Student: How does this 70-residue minibinder sit on its target, a bacterial YdhG-like domain-containing protein?

Target: MSQNPDVDAWMSAYDNPQKDLVQAVRMAILQADDRVAECIKWQAPTFTYKGNIASFFPKAKKHASLMFHKGAEIPGDFPSLEGDGKEARSMKFADLEDLAAKREELETIILAWIEMKG

Starting design: SLKETVAFLTKKYYEMAAEGDPKAFATPEDRRDGVTMLIQYDLMDEDGELIDPSLNVPEVKELVLAEIDQ

This is the structural model for those sequences.
């Protein structure tokens, strides 16, 4: 999947201490599977495959933060998905080292979503 | 108050829908996910904590959705 110019423009204008980390997380998601698409929804980069997988929370300044809209429904055991609600889960990355530590988990989450949606 | 919070977010929903990509609110799923994002933007701080910890977020969400679904 090629990068979406609308998301590129959003990233270029994004004035946040975590900008480079957000860009690294974005690349990790797109590289997980070519079927993942990206767009801007609700003023945030949003990743999709037959539904909304996750959106960045752009207000976060201490970490790159993803909201998995239906994170509770994704099959698997994912320690880095945080939250106790019925639907949404958050995944946070403190820095590039933390992204590296969580990269396999993130890729597994994306692939599990794709398998669930078929 | 709860009623004032619901009215505030409902107004924010329509403002975002009018200014943004109309496809971001096209389906019931997109509207639901959009309200979740509005709650994060307007009711939570930069750490993802509620500004007003007395709010029942699931209750606010469903009340806003009821207002916009008509």
């Amino acid at each position: 999947m090629s990068q979406n110019p609308d998301v590129d423009a959003w990233m270029s204008a994004y004035d946040n201490p975590q900008k480079d980390l957000v860009q690294a997380v974005r690349m990790a998601i797109l590289q997980a599977d070519d079927r993942v698409a990206e767009c801007i929804k609700w003023q945030a980069p949003t990743f999709t495959y037959k539904g909304n997988i996750a959106s960045f929370f752009p207000k976060a300044k201490k970490h790159a933060s993803l909201m998995f809209h239906k994170g509770a429904e994704i099959p698997g055991d994912f320690p880095s998905l945080e939250g106790d609600g019925k639907e949404a889960r958050s995944m946070k990355f403190a820095d590039l080292e933390d992204l590296a530590a969580k990269r396999e988990e993130l890729e597994t989450i994306i692939l599990a979503w794709i398998e669930m949606k078929g | 108050s709860l009623k004032e919070t619901v009215a505030f977010l409902t107004k924010k929903y329509y403002e975002m829908a009018a200014e943004g990509d109309p496809k971001a609110f096209a389906t019931p799923e997109d509207r639901r996910d959009g309200v979740t994002m509005l709650i994060q933007y307007d009711l939570m701080d930069e750490d993802g904590e509620l500004i007003d910890p007395s709010l029942n977020v699931p209750e606010v969400k469903e009340l806003v959705l009821a207002e916009i679904d008509q």

Tutor: All structures and binding outcomes here are predicted, not measured. The binder's third helix does most of the work, lying against target W42, F57 and H69 while its acidic residues pair with target K41 and K70. The first two helices help surround W42, a loop meets target K59, K61 and K62, and the fourth helix reaches target E87. Each step is compared with the baseline, the best design so far.

Student: What does the replacement M16→L do?

Tutor: It is predicted to bind worse, so methionine stays. Both side chains rest against target W42 and Q43 from the first helix, so the contacts don't explain the difference.

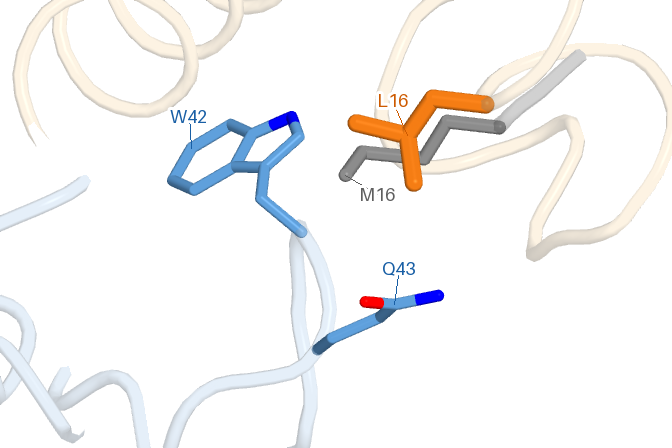
M16→L beside target W42 and Q43, with the old side chain gray, the new one orange and target residues blue. Dashes in these pictures mark polar contacts in a single prediction; the text follows the consensus of the predictions, so the two can differ.

Student: What about R32→E with G34→S, in the third helix?

Tutor: The pair is expected to reduce affinity greatly and is dropped. Binder R32 forms a salt bridge with target E87, whereas glutamate pairs with target K70 but brings a negative charge close to E87. Serine adds packing and a hydrogen bond to target W42, yet binder A24 loses its hydrogen bond to that tryptophan, and binder F25 its packing. Binder Y41 also loses its bond to the target Q43 backbone. Repulsion or crowding could be responsible, and neither replacement can be singled out.

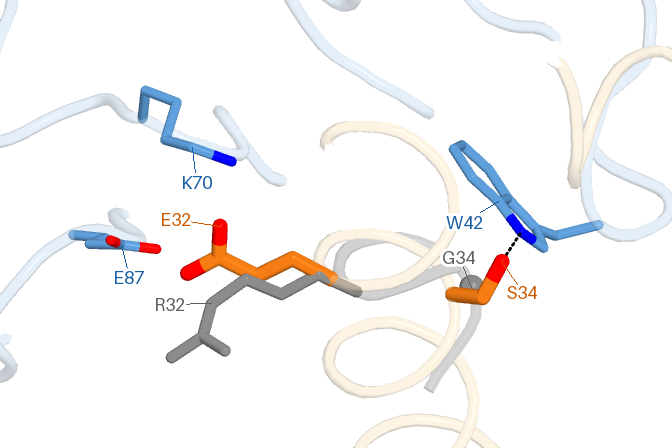
R32→E and G34→S with target W42, K70 and E87.

Student: And E46→W, in the loop?

Tutor: That design is predicted to bind worse, so the baseline stands. Tryptophan still lies against target K59 and K61, but exchanges the salt bridge with target K61 for a hydrogen bond between backbones. These lysines probably favor an acidic partner.

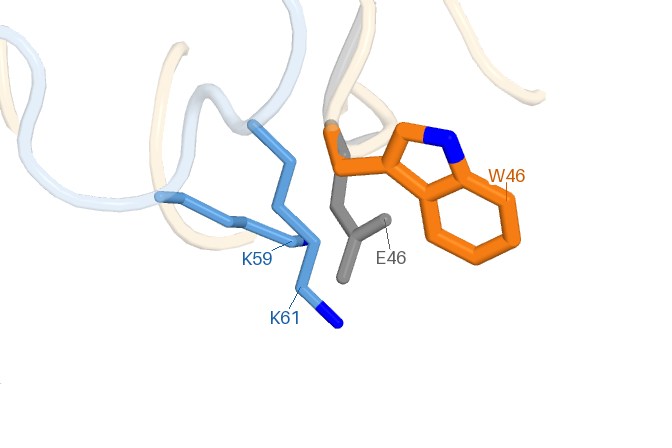
E46→W with target K59 and K61.

Student: How does P58→D, in the binder's fourth helix, fare?

Tutor: It is expected to enhance affinity and joins the baseline. Proline has no lasting contact with the target, while aspartate settles against target G85 and K86 and hydrogen-bonds to the K86 backbone. This new attachment apparently outweighs the loss of binder D47's salt bridge with target K62.

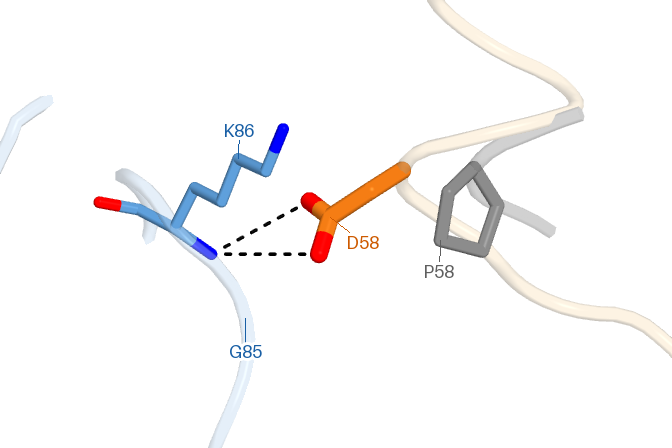
P58→D with target G85 and K86.

Student: What happens with G34→A?

Tutor: It is predicted to bind better and is carried forward. Glycine only grazes target W42, whereas alanine's methyl group presses against it, although binder M16 loses contact with target Q43. Alanine plausibly fills a small gap, and it generally suits a helix better than glycine does.

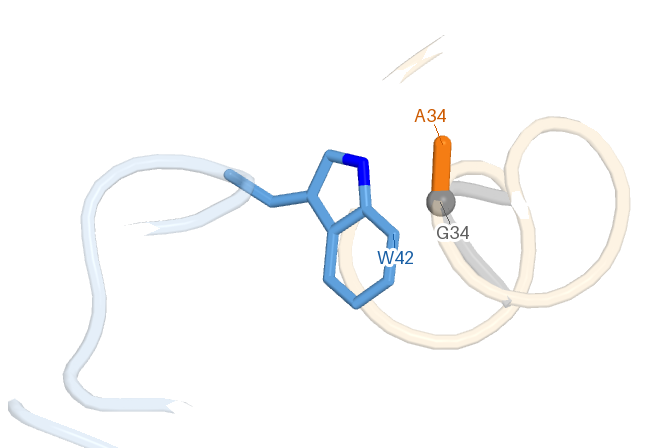
G34→A with target W42.

Student: What if the loop's acid is shortened, with E46→D?

Tutor: Predicted binding is about the same, so glutamate remains. Aspartate keeps the salt bridge with target K61 and the packing against target K59. It gives up packing on the former, and binder M44 loses its backbone hydrogen bond to the latter. Taken with the tryptophan step, this suggests that charge matters more than length here.

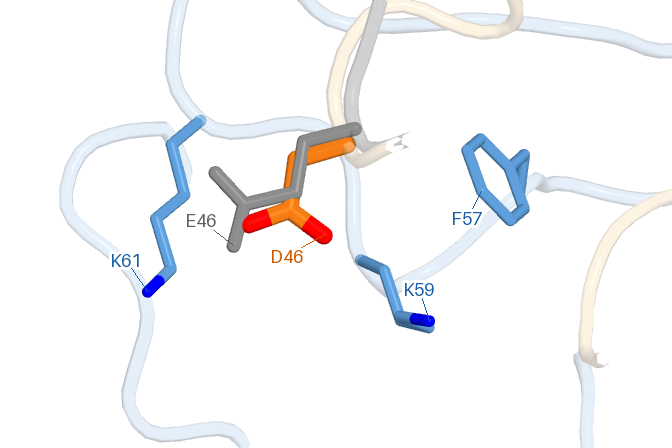
E46→D with target F57, K59 and K61.

Student: How about A24→P together with D58→E?

Tutor: Reduced affinity is expected, and neither is kept. In the second helix, proline preserves alanine's contacts with target K41 and W42, including the backbone hydrogen bond. Glutamate still touches target G85 and K86 but loses the bond to the K86 backbone, while binder D30 gains contact with target W42. The longer acid may fit poorly, though proline could also contribute.

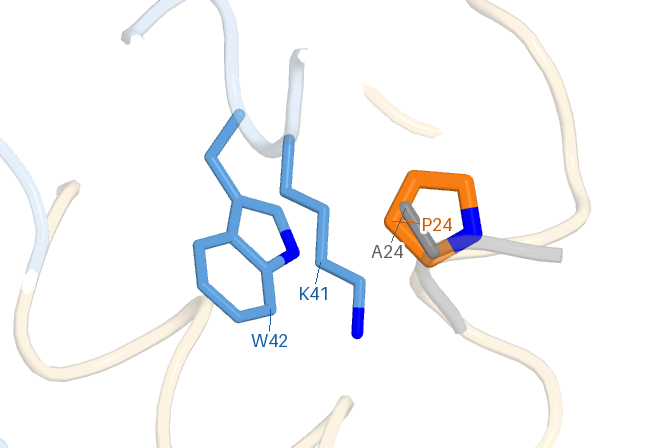
A24→P with target K41 and W42.

Student: What does K61→F do in the binder's fourth helix?

Tutor: It is predicted to bind worse, so lysine stays. Phenylalanine leans on target E87 but cannot reproduce lysine's salt bridge with it. New packing between binder M37 and target M67 seems insufficient to compensate.

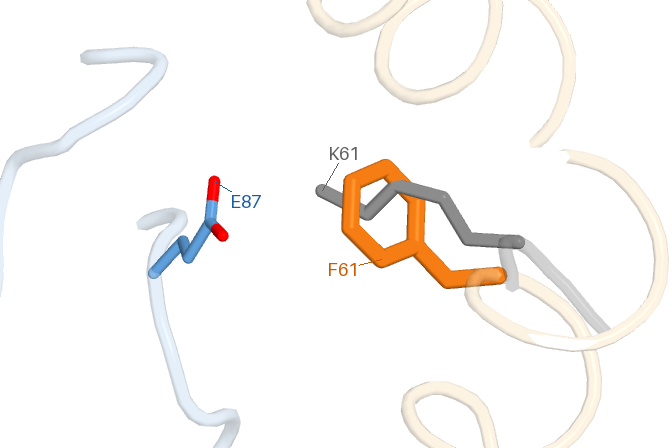
Binder K61→F with target E87.

Student: And reversing a charge in the third helix, with E29→K?

Tutor: This step is expected to reduce affinity and is set aside. In the baseline, binder E29 only brushes target N52 and K70. Lysine puts a positive charge near target K117, so repulsion is a likely cause.

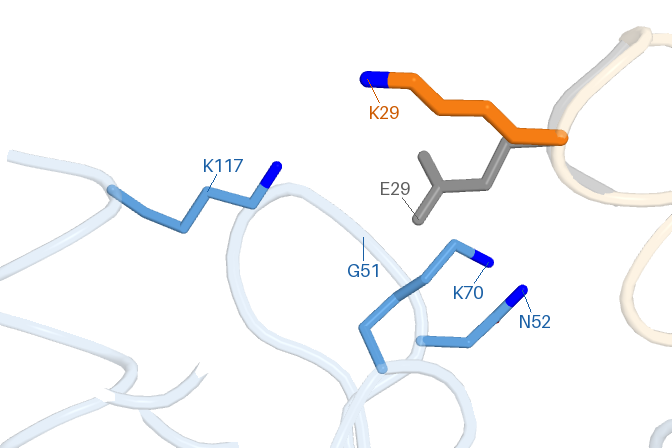
E29→K with target G51, N52, K70 and K117.

Student: What about its neighbor, D30→T?

Tutor: The design is predicted to bind far worse, and aspartate is retained. Threonine keeps the hydrogen bond to target N52 but loses the salt bridge with target K41. That points to the charge pair as an anchor for which a neutral polar group is a poor substitute.

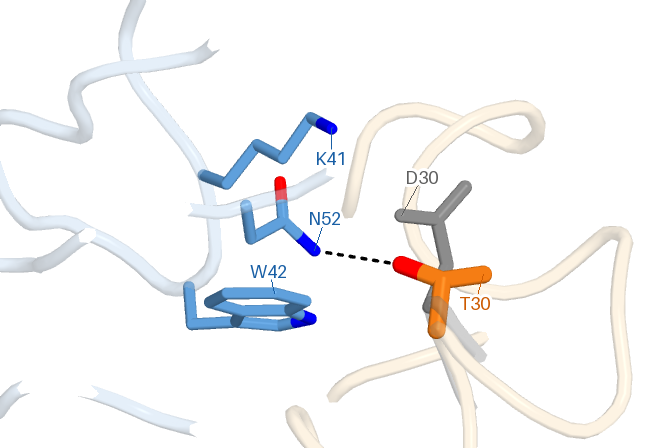
D30→T with target K41, W42 and N52.

Student: What comes of S1→G with Q40→A?

Tutor: Together they are expected to enhance affinity, and both enter the baseline. Binder position 1 makes no persistent target contact either way. In the third helix, glutamine touches target F57 and M67, while alanine touches only F57. A small nonpolar residue may sit more comfortably beside that ring, but this step doesn't separate the two replacements.

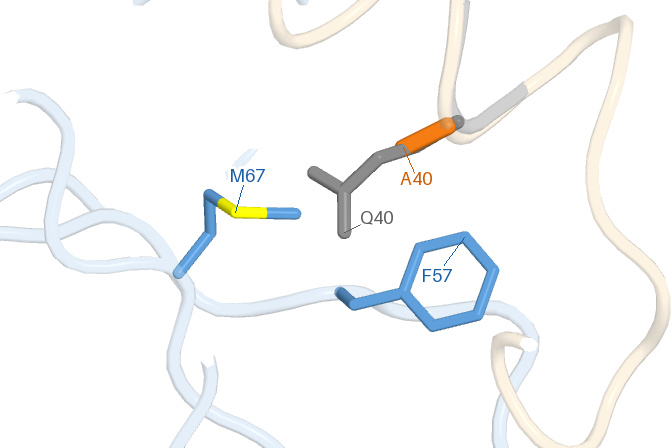
Q40→A with target F57 and M67.

Student: And E19→Q with Y41→M?

Tutor: Expected affinity is essentially unchanged, so the baseline holds. Position 19, in the binder's first helix, stays off the interface. In the third helix, methionine loses tyrosine's hydrogen bond to the target W42 backbone but extends its packing from target P58 to F57 and K59. Its own backbone still bonds to K59. The gains and losses may cancel.

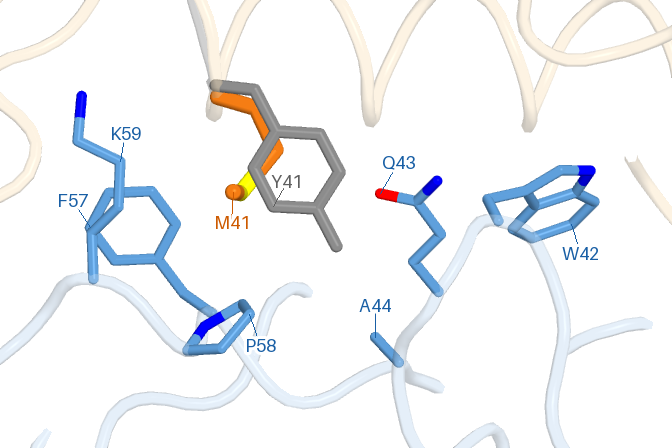
Y41→M with target W42, Q43, A44, F57, P58 and K59.

Student: How do P28→A and V60→I fare together?

Tutor: They are predicted to bind about as well as the baseline and aren't adopted. These positions, in the binder's third and fourth helices, have no sustained target contact before or after. Binder Y41 gains contact with target F57, without evident benefit.

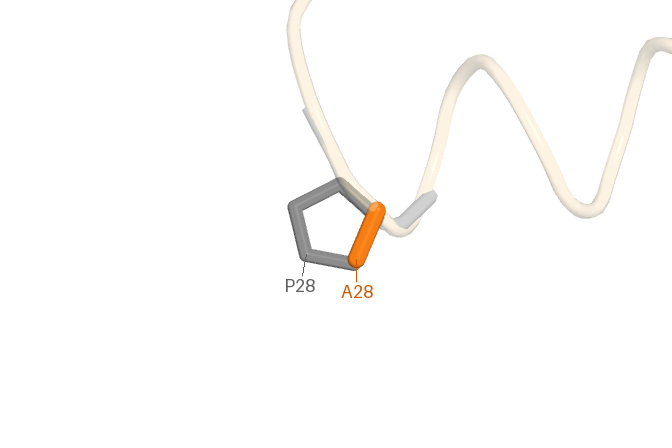
P28→A, with no target residue near enough to draw.

Student: What about D33→L with D47→E?

Tutor: A large reduction in affinity is expected, so both are discarded. In the third helix, leucine still lies against target W42 and H69 and touches N52, but it loses aspartate's hydrogen bond to N52 and salt bridge with target K70. Binder loop position 47 bonds to target K92 through its backbone with either acid. Elsewhere, binder T36, M37 and D58 lose packing on target M67, H69 and G85 respectively, while binder M16 and D30 gain it on target Q43 and W42. Losing D33's polar contacts is the likeliest cause, though it isn't tested alone.

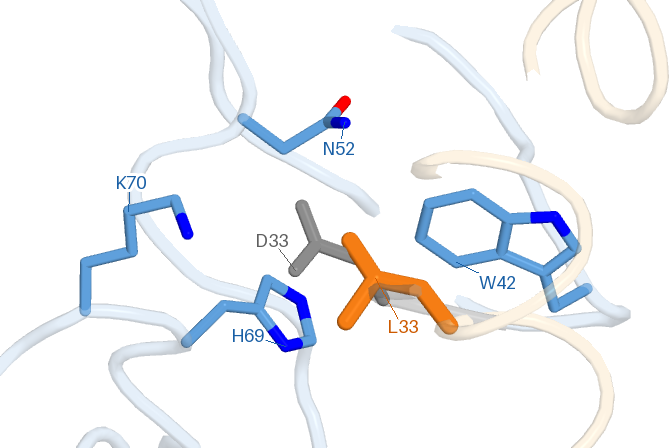
D33→L with target W42, N52, H69 and K70.

Student: What happens with E19→A and Y41→R?

Tutor: Predicted binding stays about level, and neither is carried forward. Binder position 19 again has no stable contact. Arginine trades tyrosine's contacts with target P58 and the W42 backbone for a hydrogen bond to target Q43. As with methionine, its backbone still bonds to target K59, which may explain this position's tolerance.

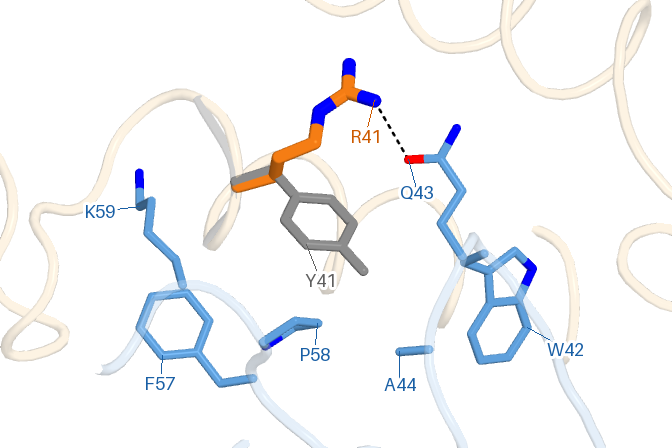
Y41→R with target W42, Q43, A44, F57, P58 and K59.

Student: And V57→A, in the fourth helix?

Tutor: No real change in affinity is expected, so valine stays. Neither side chain engages the target consistently, which fits that outcome.

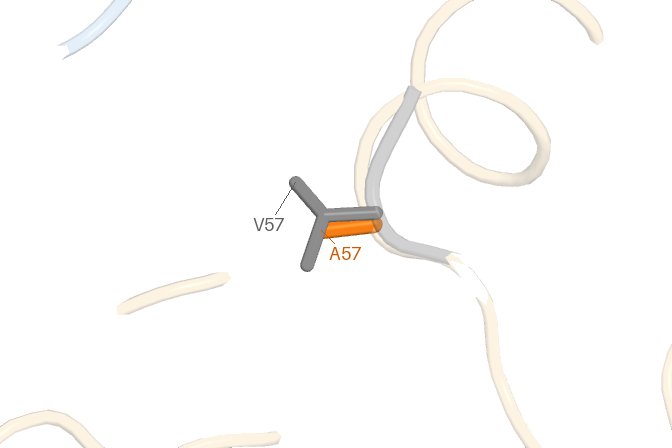
V57→A, with no target residue close enough to show.

Student: Which design comes out best overall?

Tutor: The one carrying S1→G, G34→A, Q40→A and P58→D. It is predicted to bind far better than the start, and its interface is modelled with confidence.

Final design: GLKETVAFLTKKYYEMAAEGDPKAFATPEDRRDAVTMLIAYDLMDEDGELIDPSLNVDEVKELVLAEIDQ

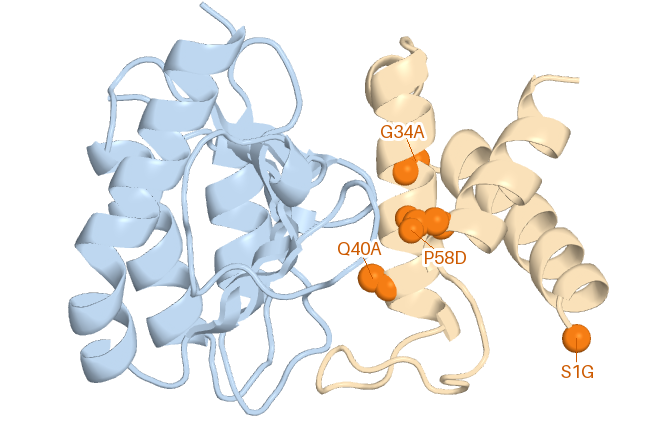
The whole final complex, with the target pale blue, the binder pale orange and side chains that differ from the start as orange spheres.

Student: So what does this target want from a binder?

Tutor: The predictions favor close packing around target W42, bordered by matching charges. On the binder, that means methionine at 16 and alanine at 34 against the tryptophan, alongside A24, F25 and M37. Aspartate is favored at 30, and probably at 33, to meet target K41, N52 and K70. So are either acid at 46 for target K61, aspartate at 58 for the target K86 backbone, and lysine at 61 for target E87. Alanine at binder position 40 may help, while 41 accepts tyrosine, methionine or arginine.

The predictions argue against removing those salt bridges or placing a positive charge at binder position 29. With less certainty, they also disfavor an acid at 32, close to target E87.